Designing a nanobody against a DUF222 domain-containing protein

The target, a DUF222 domain-containing protein from Micrococcales: MQNEHRTQPAEVLNPEAGMYRITADPDLLAACERAIDATYAEHPYYAARFAERGRSFSTTDSGWLVHTSGQGVEHATEQIAWLSRVLASRGMPTVLLEHHLGLLADEVRAVPGNDDRANVLSQVAQQMTTQRTAVIDARSTARLERDFDEATAAEPDRVARIGLLIVSAVADEVRGLVNVETSLRTWVADPARFSCAWIDAVDTCSKAARAAVRTA

The starting binder, a nanobody: AVQLQASGGGFVQPGGSLRLSCAASGFTFSSYTMGWFRQAPGKEREFVSAIGGGGGTTYYADSVKGRFTISRDNSKNTVYLQMNSLRAEDTATYYCARAGGYAGYFYLLEVAYDVWGQGTQVTVSS

Here is the predicted structure of the unmutated complex.
Amino acid sequence: MQNEHRTQPAEVLNPEAGMYRITADPDLLAACERAIDATYAEHPYYAARFAERGRSFSTTDSGWLVHTSGQGVEHATEQIAWLSRVLASRGMPTVLLEHHLGLLADEVRAVPGNDDRANVLSQVAQQMTTQRTAVIDARSTARLERDFDEATAAEPDRVARIGLLIVSAVADEVRGLVNVETSLRTWVADPARFSCAWIDAVDTCSKAARAAVRTA
Amino acid sequence: AVQLQASGGGFVQPGGSLRLSCAASGFTFSSYTMGWFRQAPGKEREFVSAIGGGGGTTYYADSVKGRFTISRDNSKNTVYLQMNSLRAEDTATYYCARAGGYAGYFYLLEVAYDVWGQGTQVTVSS
Repeated sequence: MQNEHRTQPAEVLNPEAGMYRITADPDLLAACERAIDATYAEHPYYAARFAERGRSFSTTDSGWLVHTSGQGVEHATEQIAWLSRVLASRGMPTVLLEHHLGLLADEVRAVPGNDDRANVLSQVAQQMTTQRTAVIDARSTARLERDFDEATAAEPDRVARIGLLIVSAVADEVRGLVNVETSLRTWVADPARFSCAWIDAVDTCSKAARAAVRTA
Repeated sequence: AVQLQASGGGFVQPGGSLRLSCAASGFTFSSYTMGWFRQAPGKEREFVSAIGGGGGTTYYADSVKGRFTISRDNSKNTVYLQMNSLRAEDTATYYCARAGGYAGYFYLLEVAYDVWGQGTQVTVSS
């Protein structure tokens, strides 16, 4: 009986986020935090590039994702596709949101009465996986990430999962998303942060990902 | 169909004023951030101003602060740009646009806008 969705302005939790609506349900907010913890553990890139300020935006983005998941599958699909394009243009290739949606779906499902929201989040994540792997298949993606990891194994400043981000950025641009690899490279190919050998590995991975693009 | 129709452009002398209008249809207008962008010949399109769905939150490019005022009338599904103290460098095609999703801190990013009007010409010349 008490399944009504409560909302609040995002700026209650992050003054920089603005007035858009996010969930106010404390159990769903806790689910967001658990999902963010899991996402950041899988993708250390988030903390390394965007620090604590970036985490504040992950909190309000996740609260918005939960809110949006309750507004119907068609609406949620459209809105989350919009978010994926915006984040990709700012250095977060779509695989990052895709993985987060899966983890968020798991945590939301654990909150009683929220199976429908969890199903929407999982369904959008699956659509994003399908879109990405239609461009560069899962086997090629895994091989390219493994090759990047091997090429960078000795680098003292290495960050895990960067090879996956490079492959996703290439796939995103083939799908017509803009500024994805450029905005990623601002950080992952920064010579003030990374060695020449690391940057060469980034370039090699990008080139190999473009060669792995599936033909129609 | 989601549509935006910008109007109100024209010729004006430096120091003059114009008011642009953008009529929206096909969506729940009050739920969306609306923005104005402009493009001068040979230049990239640039952010001018944006207004949140409720009308209380407004944003301006530094180059227009104090001279331009954005407003909206949700009962008429229309966003406005009042342009005062116009200068030659304000000459451009002005486009209205609807931000997708929540827009939030993305208000100045062109990529955050998913629907675009066809534009209206503003020419400031003596």

The site is mostly helical. It includes the target's aromatic Tyr20, Phe57, Trp64 and Trp82, its aliphatic Leu83 and Val86, and its charged Asp61, Arg85 and Arg90. The nanobody meets it with the CDR3 loop, and residues 100 to 114 below are always the binder's. Numbering runs sequentially along each chain and follows no antibody scheme. All structures and outcomes here are computed, not measured.

Judge the variant that changes glycine 100 to histidine: does predicted binding drop? Yes, sharply. Gly100 only grazes the target's Trp82, and with histidine the binder has no reliable placement. The loop may need glycine's small size or backbone freedom here. The starting design is retained.

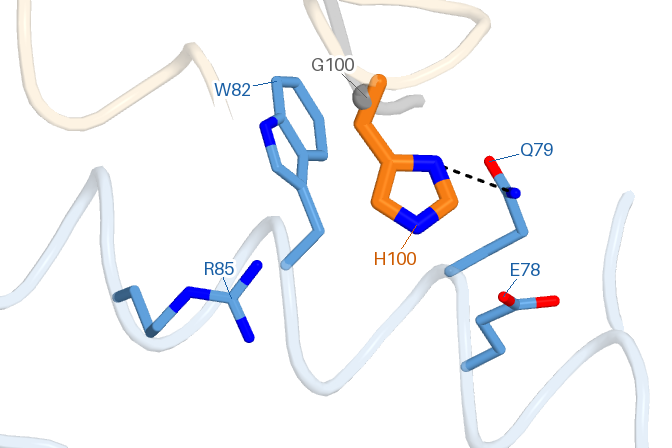
Glycine 100 to histidine, with the old residue gray, the new one orange, and the target's Glu78, Gln79, Trp82 and Arg85 blue. Each close-up shows one of several predicted models, with close polar atoms joined by dashes; only those that persist from model to model count as bonds in the text.

How would you describe the impact of changing leucine 108 to tyrosine? Positive, according to the prediction. Leu108 has no consistent contact with the target, while tyrosine brushes the target's Arg90. A polar aromatic ring can suit an arginine neighbour, though so light a contact explains little. The change is kept.

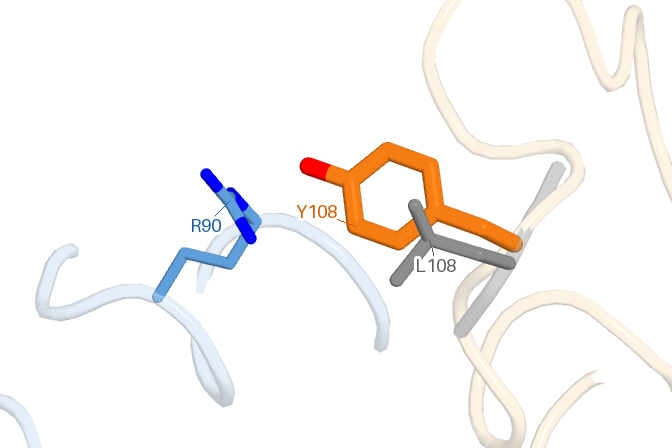
Leucine 108 to tyrosine, shown with the target's Arg90.

How does changing leucine 109 to aspartate alter the interaction? The modelled interaction is diminished. Leu109 rests against the target's Arg90, and aspartate trades that packing for a salt bridge to the same residue. The charge pair probably fails to repay the lost packing and the cost of stripping water from a carboxylate. Leucine stays.

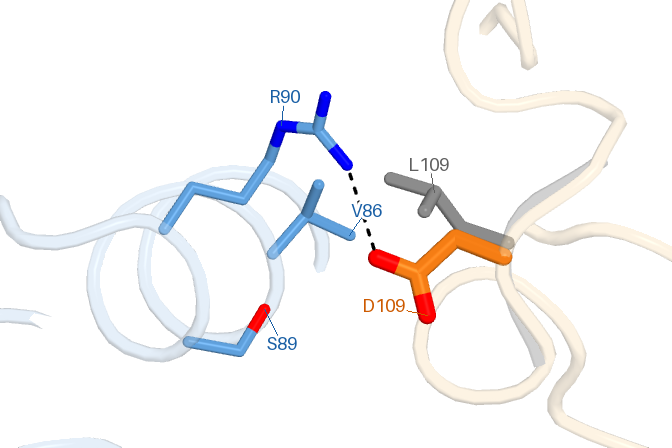
Leucine 109 to aspartate, with the target's Val86, Ser89 and Arg90.

Does changing aspartate 114 to threonine weaken binding? No, it is predicted to strengthen it. Aspartate skims the target's Arg85, and threonine skims both that residue and Trp82. Meanwhile, the backbone hydrogen bond of Gly100 moves from the target's Trp82 to Gln79, and Phe106 stops packing against Trp82. The benefit may come from the loop resettling, since threonine itself touches so little. Thr114 joins Tyr108 in the best design so far.

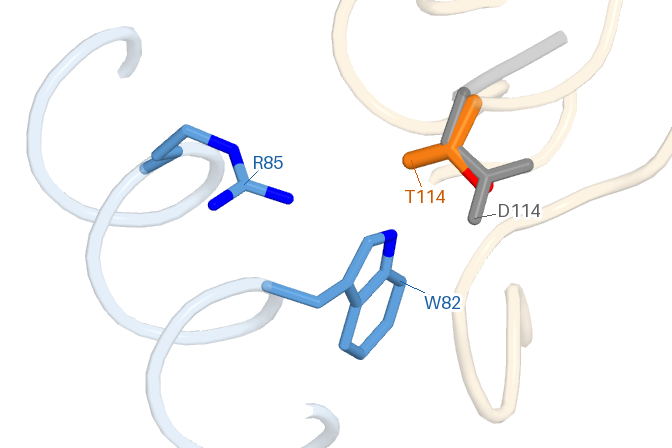
Aspartate 114 to threonine, with the target's Trp82 and Arg85.

Judge the change of tyrosine 105 to phenylalanine: does predicted binding drop? No, it holds about steady. Both rings lie against the target's Phe57, but phenylalanine lacks tyrosine's hydrogen bond to the target's Arg53. That bond seems to be worth little. With no clear gain, the change is set aside.

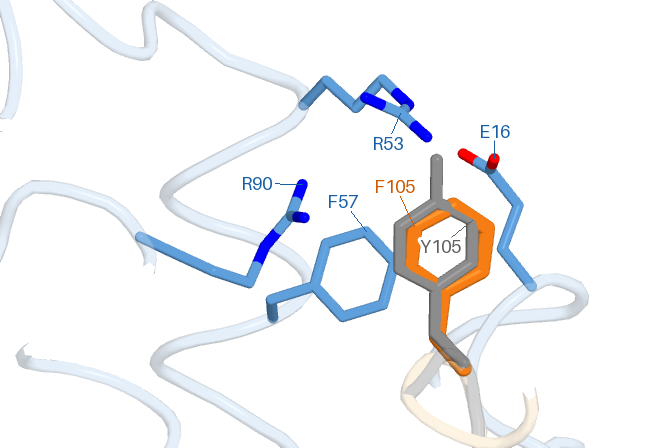
Tyrosine 105 to phenylalanine, with the target's Arg53 and Phe57.

What is the impact of changing glycine 100 to valine? Strongly negative, the prediction says. Glycine's backbone hydrogen bonds to the target's Gln79, whereas the valine variant yields no trustworthy pose from which to read contacts. Two very different side chains have now fared badly, which suggests that this position has little tolerance for one. Glycine stays.

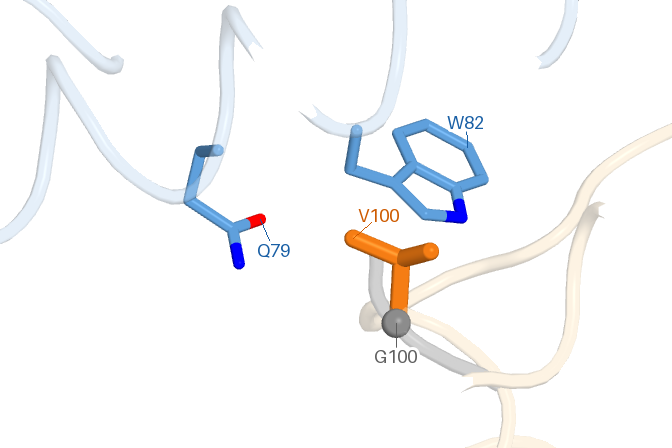
Glycine 100 to valine, laid onto the earlier design's pose, with the target's Gln79 and Trp82.

How does changing tyrosine 102 to arginine alter the interaction? The computed interaction is diminished. Tyr102 sits in a pocket formed by the target's Tyr20, Trp64, Trp82 and Leu83, and hydrogen bonds to Asp61. Arginine still meets the three aromatics, forms a salt bridge with Asp61 and hydrogen bonds to Tyr20, but loses Leu83. This largely nonpolar pocket probably prefers a neutral ring to a buried charge, and tyrosine is retained.

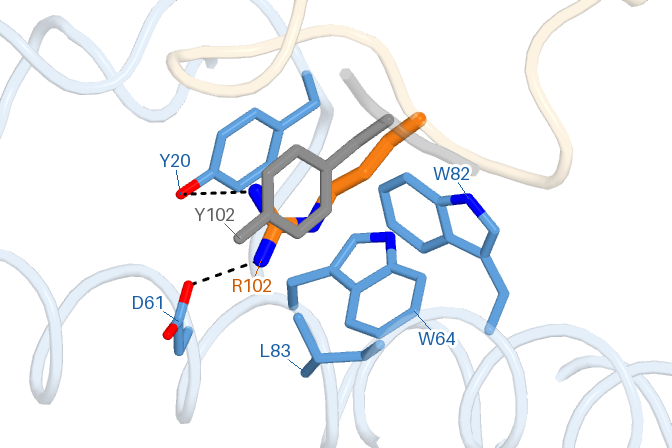
Tyrosine 102 to arginine, with the target's Tyr20, Asp61, Trp64, Trp82 and Leu83.

Does changing tyrosine 105 to lysine weaken binding? No, predicted binding looks unaffected. Lysine gives up the hydrogen bond to the target's Arg53 but still leans on Phe57, presumably through its hydrocarbon stem. A ring appears unnecessary here, although the change is not adopted.

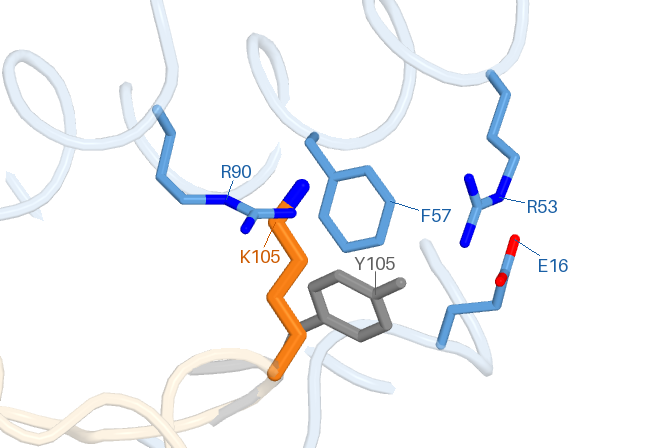
Tyrosine 105 to lysine, with the target's Arg53 and Phe57.

Judge the change of alanine 103 to lysine: does predicted binding drop? Yes, steeply. Ala103 makes only slight contact with the target's Trp82. Lysine enters the pocket of Tyr20, Trp64, Trp82 and Leu83 and pairs with Asp61, while the binder's Tyr102 loses Tyr20, Trp64 and its bond to Asp61. The new contacts apparently come from displacing a better occupant. Alanine stays.

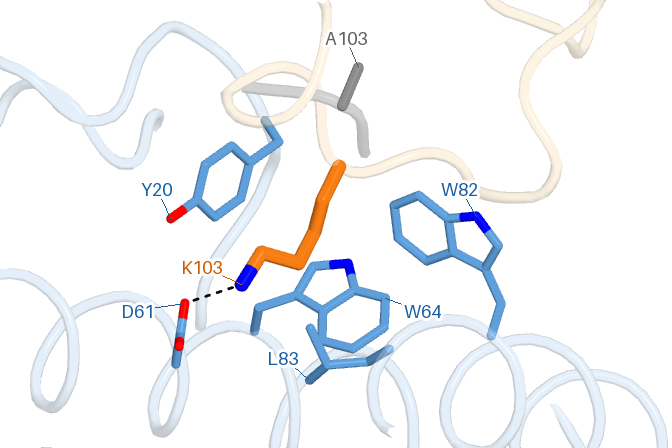
Alanine 103 to lysine, with the target's Tyr20, Asp61, Trp64, Trp82 and Leu83.

How would you describe the impact of changing alanine 103 to tyrosine? Very negative in the prediction. Tyr103 takes up the same four pocket residues and hydrogen bonds to the target's Asp61, and Tyr102 loses the same three contacts as in the previous step. Even tyrosine seems to serve poorly when delivered from the neighbouring position, perhaps because the loop must shift. A new contact between Tyr105 and the target's Ala17 does not compensate, and the change is discarded.

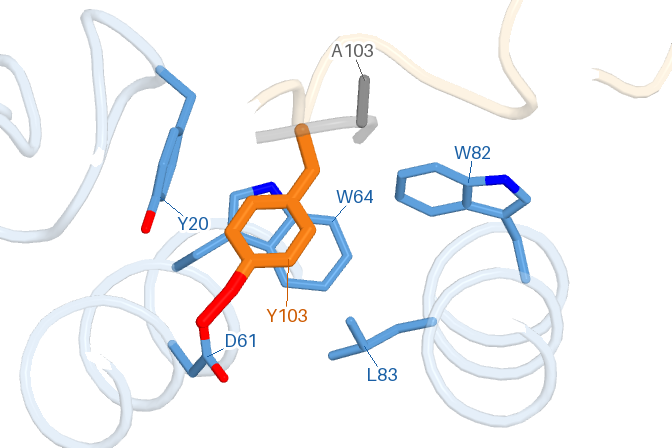
Alanine 103 to tyrosine, with the old binder laid onto the new pose and the target's Tyr20, Asp61, Trp64 and Trp82 drawn.

How does changing phenylalanine 106 to isoleucine alter the interaction? The modelled interaction is greatly diminished. In the best design so far, Phe106 lies against the target's Val86, while isoleucine reaches Trp82 and Arg90 as well. The contacts do not explain the loss, though a flat ring may fit better than a branched chain. Phenylalanine remains.

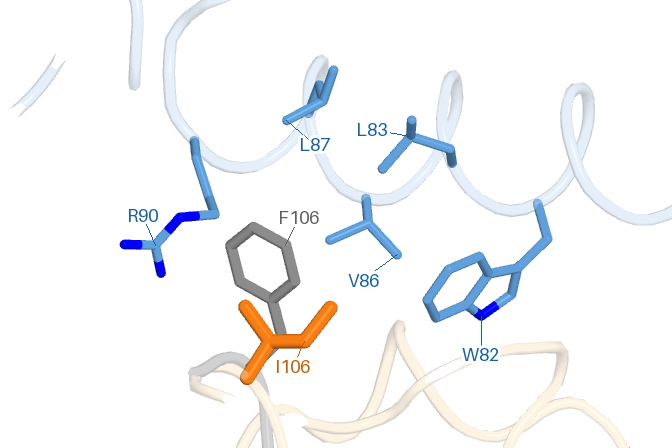
Phenylalanine 106 to isoleucine, with the target's Trp82, Val86 and Arg90.

Does changing tyrosine 102 to isoleucine weaken binding? Yes, predicted binding falls a long way, and the variant cannot be placed with confidence. Isoleucine has neither tyrosine's ring to fill the aromatic pocket nor its hydroxyl for the target's Asp61, so the loop plausibly loses its anchor. Tyrosine stays.

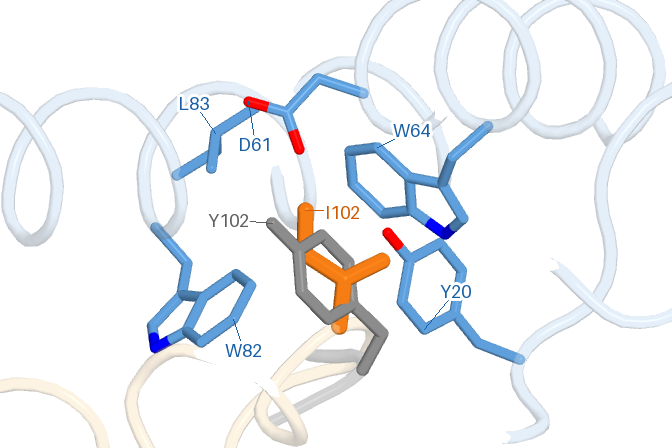
Tyrosine 102 to isoleucine, with the target's Tyr20, Asp61, Trp64, Trp82 and Leu83.

Judge the change of valine 111 to serine: does predicted binding drop? Yes, by a wide margin. Val111 nestles against the target's Arg85 and Val86, and serine exchanges both contacts for a hydrogen bond to Ser89. A bond that water could equally supply is probably a poor substitute for nonpolar packing along this helix. Valine is retained.

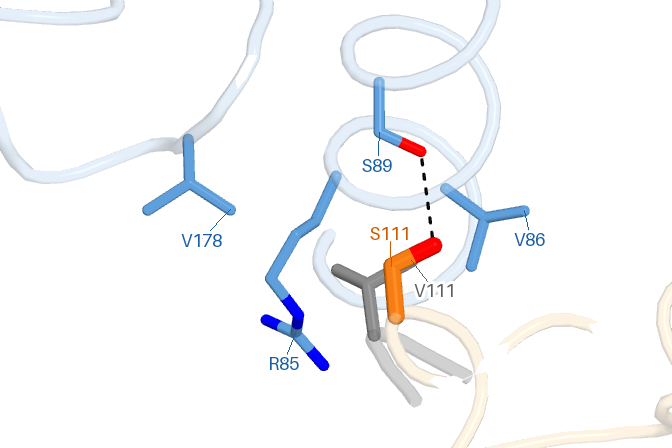
Valine 111 to serine, with the target's Arg85, Val86 and Ser89.

What is the impact of changing tyrosine 105 to arginine? It is predicted to be positive. Arginine keeps the packing against the target's Phe57 and replaces the hydrogen bond to Arg53 with a salt bridge to Asp61. Lysine brought no such bridge and no gain, so arginine's longer reach and broad charged tip probably matter more than charge alone. Arg105 is carried forward.

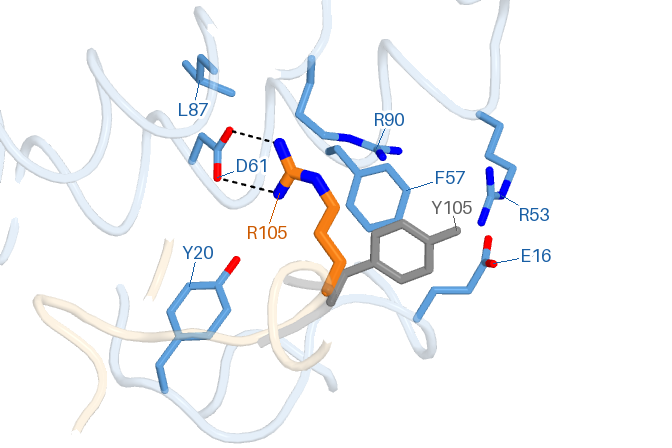
Tyrosine 105 to arginine, with the target's Arg53, Phe57 and Asp61.

With Arg105 in place, how does changing tyrosine 102 to isoleucine alter the interaction? The predicted interaction is again greatly diminished. This time isoleucine touches all four pocket residues, but makes no hydrogen bond to the target's Asp61. The backbone bond to the target's Gln79 passes from Gly100 to Gly101, and Thr114 settles against Trp82. Touching the pocket walls seems insufficient without tyrosine's shape and hydroxyl, and the change is rejected.

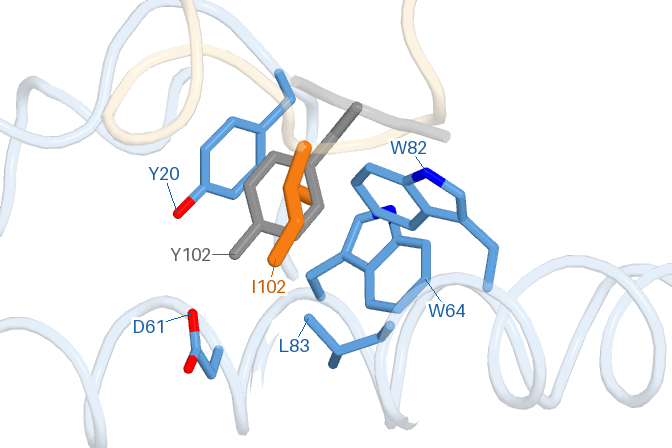
Tyrosine 102 to isoleucine, shown among the target's Tyr20, Asp61, Trp64, Trp82 and Leu83.

The best design overall combines leucine 108 to tyrosine, aspartate 114 to threonine and tyrosine 105 to arginine. It is predicted to bind far better than the start. In its confidently modelled interface, Tyr108 hydrogen bonds to the target's Arg90, and Phe106 lies against Trp82, Val86, Leu87 and Arg90.

Its sequence: AVQLQASGGGFVQPGGSLRLSCAASGFTFSSYTMGWFRQAPGKEREFVSAIGGGGGTTYYADSVKGRFTISRDNSKNTVYLQMNSLRAEDTATYYCARAGGYAGRFYYLEVAYTVWGQGTQVTVSS

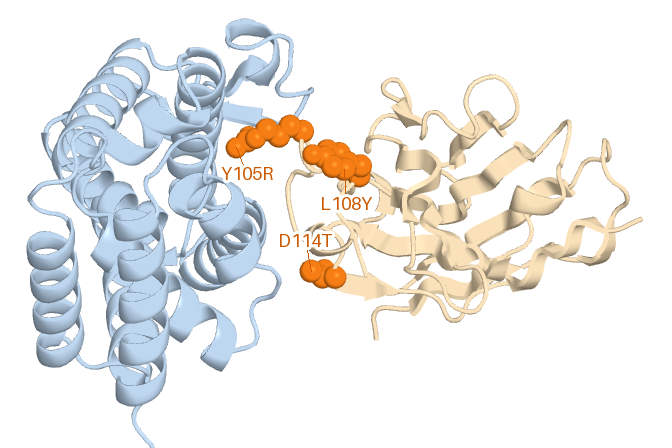
The final complex, with the target pale blue, the binder pale orange and the side chains that differ from the start as orange spheres.

The predictions favor a binder anchored by Tyr102, with its ring in the target's aromatic pocket and a hydrogen bond to Asp61. They favor nonpolar packing from Phe106, Leu109 and Val111 along the target's helix from Trp82 to Arg90, alongside backbone hydrogen bonds from Gly100 to Gln79 and from Ala112 to Trp82. Position 105 accepts several large side chains against the target's Phe57 and does best with arginine, which also reaches Asp61. At the margins, tyrosine is preferred to leucine at 108 and threonine to aspartate at 114. The predictions argue against enlarging Gly100 or Ala103, replacing the rings at 102 or 106, and trading the packing at 109 or 111 for a single polar contact.